# Notebook: a two-helix minibinder on a bacterial molybdenum cofactor biosynthesis protein

## The target and its site

The target was a bacterial molybdenum cofactor biosynthesis protein, possibly a single domain of it. Proteins of this kind help build the cofactor that molybdenum enzymes need.

Target sequence: MKKHILKINDVKAAVLTCSDKGSRGLRRDTAGPAVEKTLSRLQSSGLDVKITARLILPDERKQIGAMLKKWCDTGIADVIFTVGGTGMGPRDCAPEATRDVMDKLCPGIPELIRWESFKITKHAALSRATAGIRKKTLIINLPGSQKAARQTSAALLAILPHAVELLRGHTEH

The binder was a 64-residue minibinder with a short leading loop and two helices that could reach the target.

Starting binder: MKTFGELTDEELDEYLDERIAAWQEYKKLREIDISEEEKEKRNQEFQDKQAEIMRKYEELLNER

Every structure and every outcome in these notes was computed, and none was measured.

In the starting pose, the binder's first helix lay across two neighbouring target surfaces. One was a helix presenting Lys62, Gln63, Ala66, Met67 and Lys70, a mix of positive charge and greasy surface. The other was a strand running from Thr52 to Ile56. Binder Asp9 paired with Lys62, while Asp13 and Asp17 paired with Lys70. Leu12, Leu16 and Ile20 covered the greasy parts, and Trp23 lay on the strand. In the loop, the backbones of Gly5 and Leu7 hydrogen-bonded to Lys62.

## Helix 1 on the target's Gln63 and Lys70

Binding verdict, p.Tyr15Phe in the binder: predicted to have worsened. In the parent, Tyr15 packed on target Gln63 and hydrogen-bonded to it. The swap took away only the hydroxyl, so losing that bond was the likely cause in this background. The mutant's pose was too uncertain to confirm it. The parent was kept.

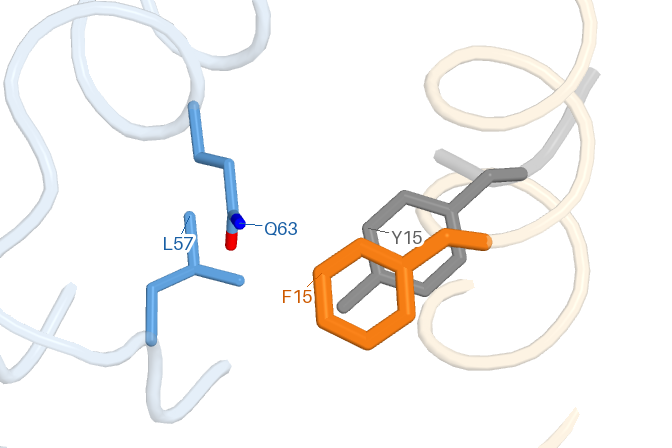
Close-up of p.Tyr15Phe with target residues Leu57 and Gln63; the old side chain is gray, the new one orange and the target blue. Dashes in these pictures mark polar contacts in a single prediction; the description keeps to bonds found in a majority of the models.

Tried p.Asp13Phe/p.Glu40Lys/p.Gln47Arg; binding to the target dropped, per model. Asp13 had formed a salt bridge with target Lys70, whereas Glu40 and Gln47, on helix 2, had no lasting contact. Phenylalanine cannot pair with a lysine's charge, which may have contributed. The three swaps came together and the new pose was unreliable, so none could be singled out. The parent stayed in place.

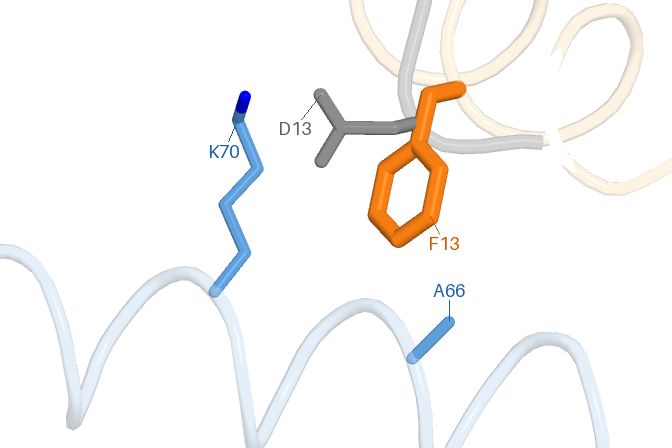
Close-up of p.Asp13Phe with target residues Ala66 and Lys70.

Engineered into the parent, p.Asp17Asn was predicted to preserve binding to the target. Asp17 had formed a salt bridge with target Lys70, and asparagine replaced it with a hydrogen bond. Binder Arg19 also came to pack on target Leu55. A neutral polar group apparently sufficed here, perhaps because Asp13 still supplied a negative charge to the same lysine. With no gain predicted, Asp17 was retained.

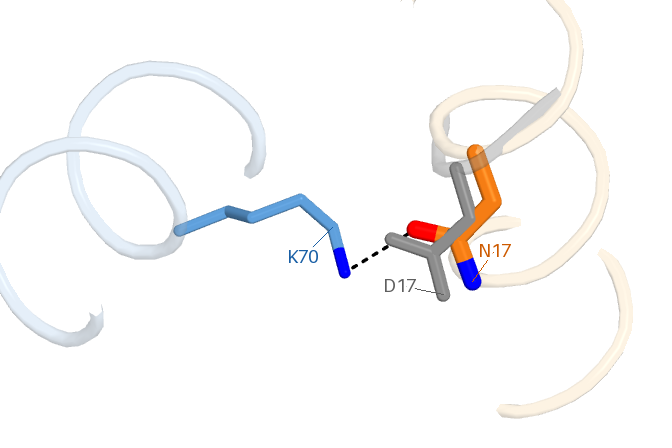
Close-up of p.Asp17Asn with target residue Lys70.

## Both helices, from the target's Leu55 to Lys70

Regarding the target, the p.Gln50Met mutant was predicted to be a worse binder than the parent. Gln50 sat on helix 2 and only grazed target Leu55. Methionine is similar in length but lacks the polar amide. With so slight a contact before and no dependable pose after, the contacts did not explain the drop. Gln50 remained in the parent.

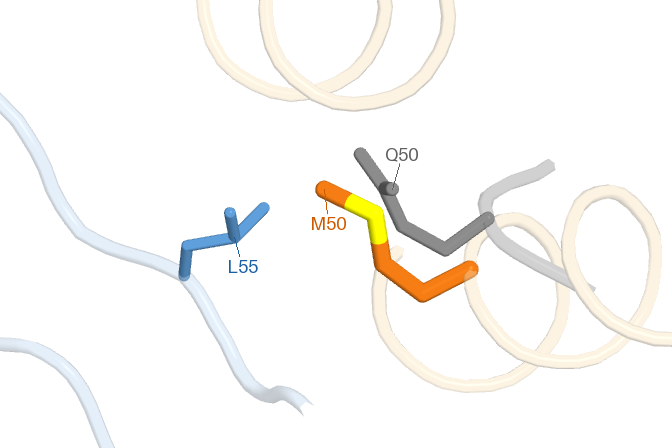
Close-up of p.Gln50Met with target residue Leu55.

Binding verdict, p.Leu12Met/p.Leu16Lys/p.Asp17Glu in the binder: predicted to have worsened by a large margin. Leu12 had packed on target Lys62 and Ala66, and Leu16 on Ala66, Met67 and Lys70, while Asp17 had paired with Lys70. The lysine at 16 was the most drastic change, putting a positive charge on a greasy patch beside another lysine. That was a plausible source of trouble, but the swaps were not separated and the mutant's contacts could not be trusted. The parent was unchanged.

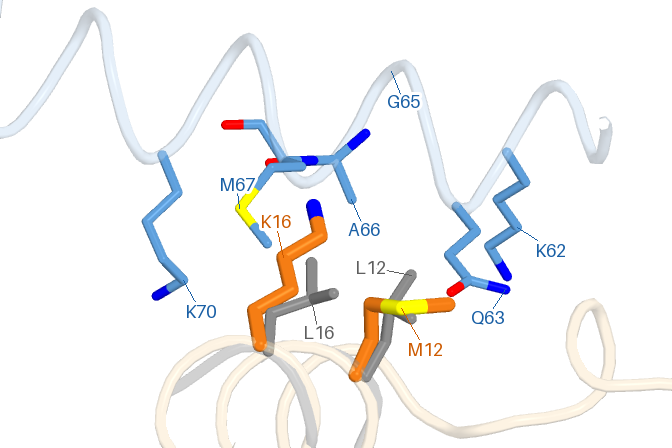
Close-up of p.Leu12Met/p.Leu16Lys, laid onto the earlier design's pose, with target residues Lys62, Gln63, Gly65, Ala66, Met67 and Lys70.

Tried p.Arg19Lys; binding to the target rose by a large margin, per model. The Arg19 side chain had hydrogen-bonded to the backbone of target Ile56. Lysine kept that bond and also packed on target Leu55 and Leu57. Around it, binder Tyr15 and Leu16 gained packing on Leu57, and Trp23 gained Ile51 but gave up Leu55 and its bond to the Arg54 backbone. Lysine's long carbon chain can cover greasy side chains while its charged end stays in a polar spot, which probably suited this place. This mutant became the new parent.

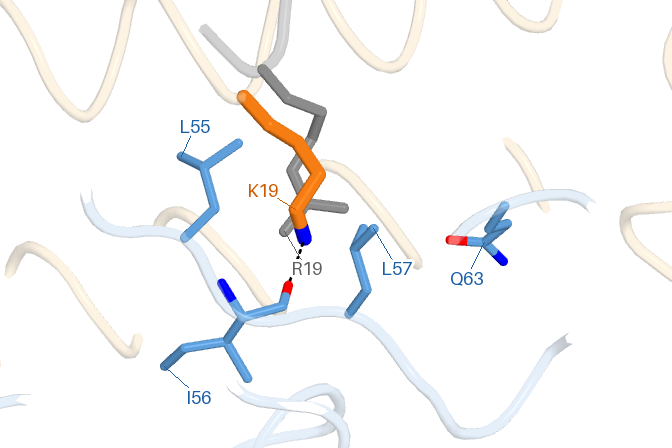
Close-up of p.Arg19Lys with target residues Leu55, Ile56, Leu57 and Gln63.

## The loop, Gln63 and the Ser23–Arg24 corner

Engineered into the new parent, p.Leu7Met/p.Tyr15Phe/p.Met54His was predicted to tighten binding to the target. Met7, in the loop, kept the backbone hydrogen bond to Lys62. Phe15 lost the hydroxyl's bond to Gln63 but still packed on Gln63 and Leu57, and added Pro58. On helix 2, residue 54 went on packing against target Ser23, Arg24 and Pro58, and histidine added a hydrogen bond to Ser23.

Elsewhere, binder Phe4 gained packing on Pro58 and Glu60 and a backbone hydrogen bond to Gln63. Asp13 lost its salt bridge with Lys70, and Tyr26 its hydrogen bond to Arg54. The polar contact from His54 may have helped, but the gain belonged to the set. The same change at 15 had been predicted to hurt when made alone in the starting design, so its effect seemed to depend on its surroundings. The triple mutant was carried forward.

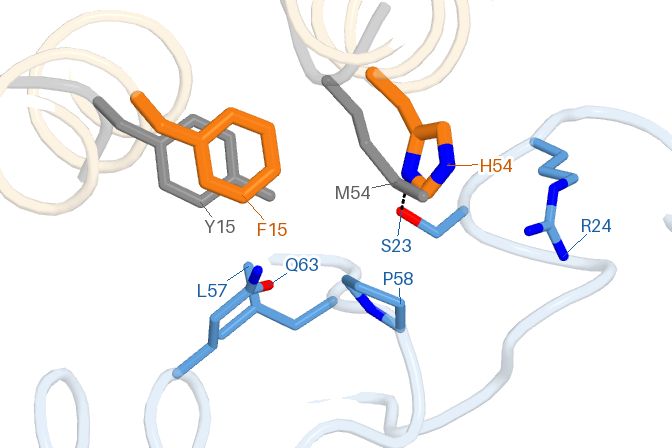
Close-up of p.Tyr15Phe/p.Met54His with target residues Ser23, Arg24, Leu57, Pro58 and Gln63.

## Helix 2 beside the target's arginines

Regarding the target, the p.Asn43Asp mutant was predicted to be as good a binder as the parent. Asn43 had hydrogen-bonded to target Arg54, and aspartate made salt bridges with both Arg28 and Arg54. Ala51 also came to pack on Arg24. In exchange, binder Lys19 and His54 each lost a hydrogen bond to Ser23. The added charge pairing was probably offset by those losses. Asn43 stayed.

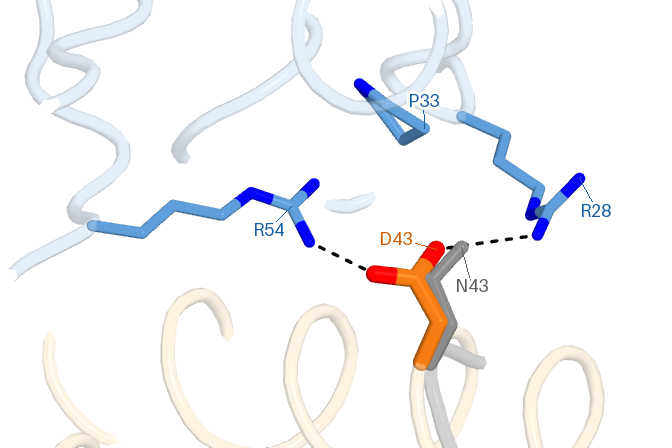
Close-up of p.Asn43Asp with target residues Arg28, Pro33 and Arg54.

Binding verdict, p.Gln47Arg in the binder: predicted to be steady. The Gln47 side chain had hydrogen-bonded to the backbone of target Asp29 and packed on Asp29 and Ile56. Arginine packed on target Arg28 instead, placing two positive charges close together. Binder Asp9, Lys19 and Gln44 lost polar contacts with Lys62, Ser23 and Arg28, while Met7 gained packing on Gln63 and Tyr26 a hydrogen bond to Arg54. Such crowding of like charges would normally be unfavourable, so the gains elsewhere may have compensated. The parent kept Gln47.

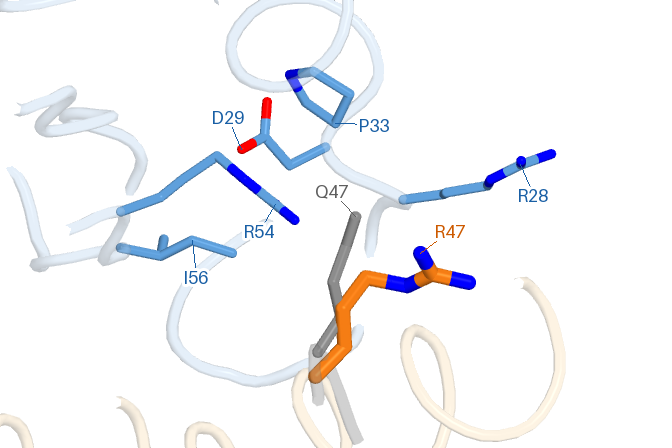
Close-up of p.Gln47Arg with target residues Arg28, Asp29, Pro33, Arg54 and Ile56.

Tried p.Phe15Tyr/p.Leu16Ala/p.Phe46Met; binding to the target dropped by a large margin, per model. Phe15 had packed on target Leu57, Pro58 and Gln63, Leu16 on Leu57, Ala66 and Met67, and Phe46, on helix 2, on Arg54. Alanine is much smaller than leucine, so lost greasy cover at 16 was one likely contributor. With three swaps at once and no reliable pose, the share of each was unknown. The parent was left as it was.

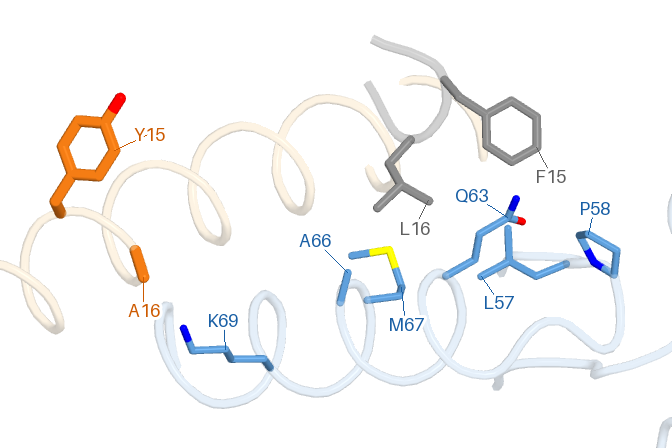
Close-up of p.Phe15Tyr/p.Leu16Ala, laid onto the earlier design's pose, with target residues Leu57, Pro58, Gln63, Ala66, Met67 and Lys69.

Engineered into the parent, p.Gly5Ala/p.Glu40Asp/p.His54Asn was predicted to preserve binding to the target. Residue 5 made only light contact near Glu60 and Lys62 either way, with Gln63 added for alanine. Aspartate at 40 kept the salt bridge with target Arg28, as expected from its matching charge. Asn54 kept the hydrogen bond to Ser23 but no longer packed on Arg24 or Pro58. Binder Lys19 lost its bond to Ser23 and Arg55 its bond to the Arg24 backbone, while Ala51 gained packing on Arg24. The set was not adopted.

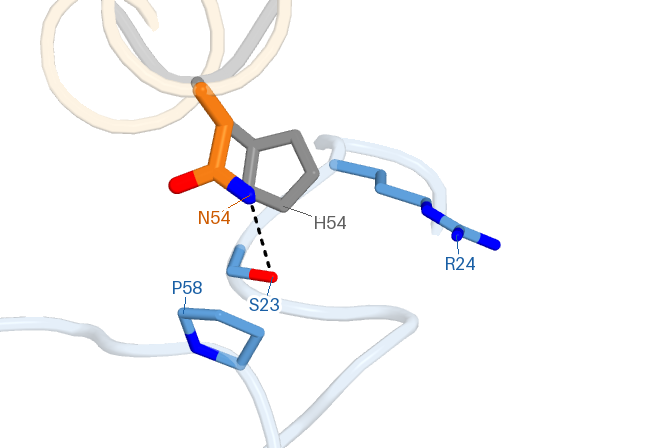
Close-up of p.His54Asn with target residues Ser23, Arg24 and Pro58.

Regarding the target, the p.Gln50Arg mutant was predicted to be a far worse binder than the parent. By now the Gln50 side chain hydrogen-bonded to the backbone of target Ile56. Arginine is larger and charged, whereas the methionine tried earlier was nonpolar, and neither was predicted to match glutamine. A neutral polar side chain of this size therefore seemed to suit the spot, though the mutant gave no trustworthy pose to check. Gln50 stayed.

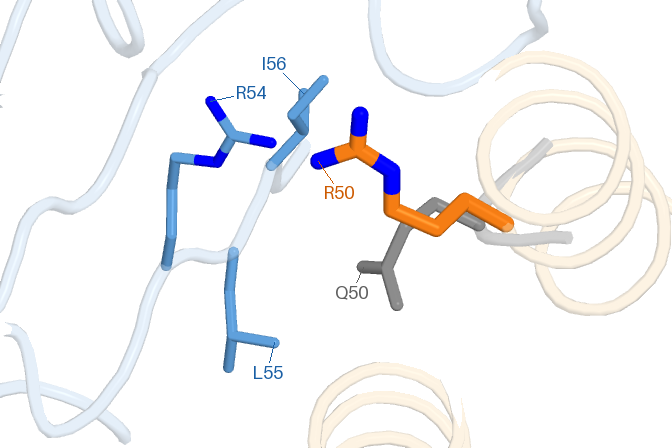
Close-up of p.Gln50Arg with target residues Arg54, Leu55 and Ile56.

Binding verdict, p.Ala51Leu in the binder: predicted to have worsened by a large margin. Ala51 had only skimmed target Ser23, Arg24 and Gly25, and leucine packed on Arg24 and Gly25. Hydrogen bonds from binder Lys19 and His54 to Ser23, and from Gln44 to Arg28, disappeared. Each of those had also been lost in mutants predicted to hold steady, so the added bulk in a tight place was the likelier problem. The parent kept Ala51.

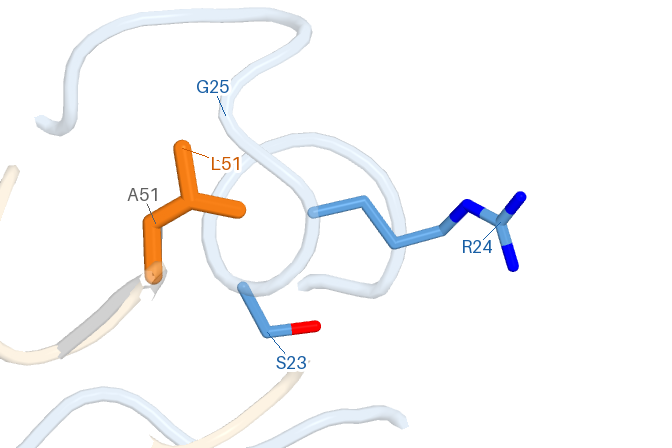
Close-up of p.Ala51Leu with target residues Ser23, Arg24 and Gly25.

## The loop, the strand and the end of helix 2

Tried p.Phe4Leu; binding to the target rose, per model. Phe4 had packed on target Pro58, Glu60 and Gln63, with its backbone bonded to Gln63. Leucine kept the backbone bond and the packing on Pro58 only, and the Met7 backbone lost its bond to Lys62. The mutant made fewer contacts, so they did not explain the gain. Leu4 went into the new parent.

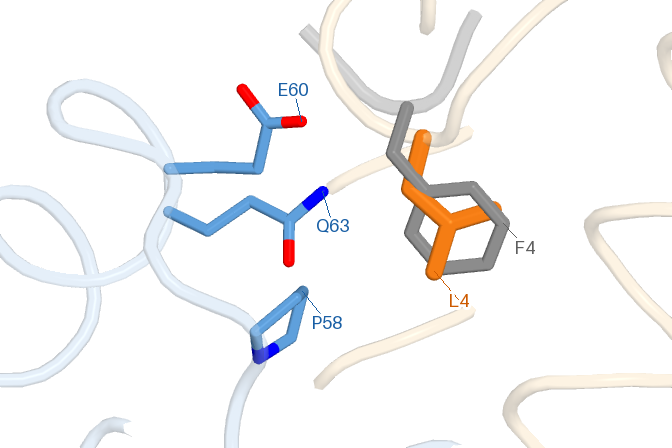
Close-up of p.Phe4Leu with target residues Pro58, Glu60 and Gln63.

Engineered into this parent, p.Trp23Phe/p.Ile32Lys/p.Asn43Glu was predicted to tighten binding to the target. Trp23 had packed on the strand from Ile51 to Arg54 and hydrogen-bonded to the Thr52 backbone. Phenylalanine gave up that bond and Ile51, but still packed on Thr52, Ala53 and Arg54. Residue 32 had no lasting contact before or after.

Glu43 turned a hydrogen bond to target Arg54 into a salt bridge, a natural match of charges. Binder Ile20 gained packing on Leu55, and Gln50 on Ile56. The credit could not be divided among the three, and the earlier aspartate at 43 had brought no predicted gain. The triple mutant became the parent.

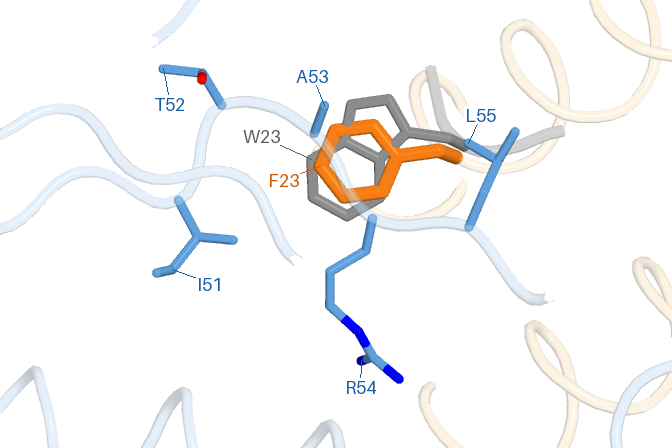
Close-up of p.Trp23Phe with target residues Ile51, Thr52, Ala53, Arg54 and Leu55.

Regarding the target, the p.Met7Gln mutant was predicted to be as good a binder as the parent. The backbone hydrogen bond to Lys62, present again in this parent, survived the swap, and glutamine added a bond to target Gln63. Ile20 lost its packing on Leu55 and Gln50 its packing on Ile56. The new polar contact was probably balanced by those losses. Met7 was retained.

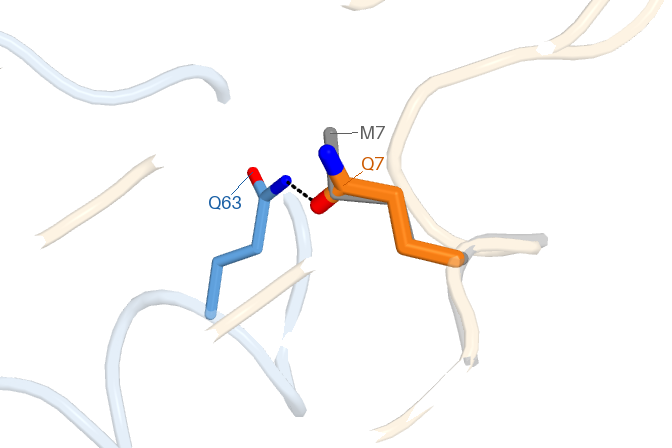
Close-up of p.Met7Gln with target residue Gln63.

Binding verdict, p.Phe23Val in the binder: predicted to have worsened by a large margin. Phe23 had packed on target Thr52, Ala53 and Arg54, while valine reached Ala53 and Leu55. Leu16 lost packing on Met67, Ile20 on Leu55, and Lys19 its bond to Ser23. New packing by Glu43 on Pro33 and Phe46 on Ile56 did not make up for it. Valine is smaller and has no aromatic ring, so it probably covered the strand too thinly. Phe23 stayed.

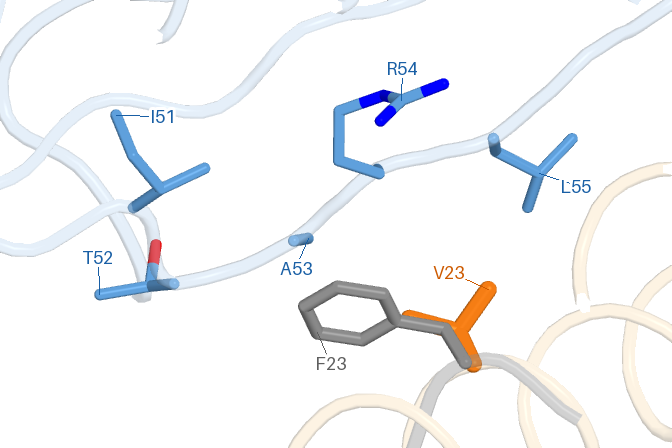
Close-up of p.Phe23Val with target residues Ile51, Thr52, Ala53, Arg54 and Leu55.

Tried p.Arg55Tyr; binding to the target held steady, per model. Arg55, near the end of helix 2, used its side chain to hydrogen-bond to the backbone of target Arg24. Tyrosine kept that bond and packed on Arg24 as well. Both side chains are long and polar-tipped, which may be why they were interchangeable here. The parent was left unchanged.

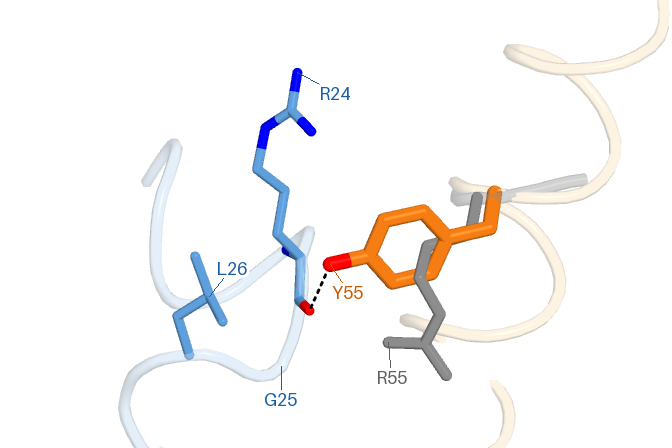
Close-up of p.Arg55Tyr with target residues Arg24, Gly25 and Leu26.

The overall best was therefore the p.Trp23Phe/p.Ile32Lys/p.Asn43Glu mutant, with the earlier accepted swaps at 4, 7, 15, 19 and 54. It was predicted to bind far better than the starting design.

Final binder: MKTLGEMTDEELDEFLDEKIAAFQEYKKLREKDISEEEKEKREQEFQDKQAEIHRKYEELLNER

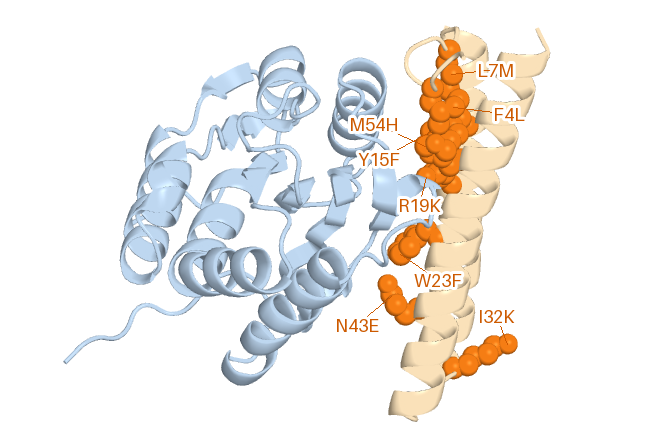
The whole final complex, with the target pale blue, the binder pale orange and the side chains that differ from the start shown as orange spheres.

## What this target wants from a binder

The predictions favored a greasy first helix on the target's Leu57, Ala66 and Met67, carried by Leu12, Leu16 and Ile20. Both sets that altered Leu16 were predicted to fare far worse, though always alongside other swaps. At 19, lysine was clearly preferred to arginine: it reached the Ile56 backbone and covered Leu55. At 23, an aromatic side chain suited the strand, and valine looked too small.

Acidic side chains suited the positive residues: Asp9 for Lys62, Asp17 for Lys70, Glu40 for Arg28 and Glu43 for Arg54. The match was not strict, since asparagine at 17 was predicted to do as well, and aspartate at 43 no better than asparagine.

On helix 2, position 50 favored glutamine over methionine or arginine, and position 51 favored a small alanine. Position 54 wanted a polar group for Ser23, with histidine in the best design and asparagine tolerated within a set. Position 55 accepted arginine or tyrosine.

In the loop, leucine was preferred to phenylalanine at 4, for reasons the contacts left open, and methionine and glutamine were equivalent at 7. Phenylalanine at 15 remained context-dependent: predicted to be harmful alone at the start, yet part of a better set later.

The predictions advise against bulk at 51, a small side chain at 23, and charge or a nonpolar chain at 50. They also suggest caution about breaking up the greasy patch around 16.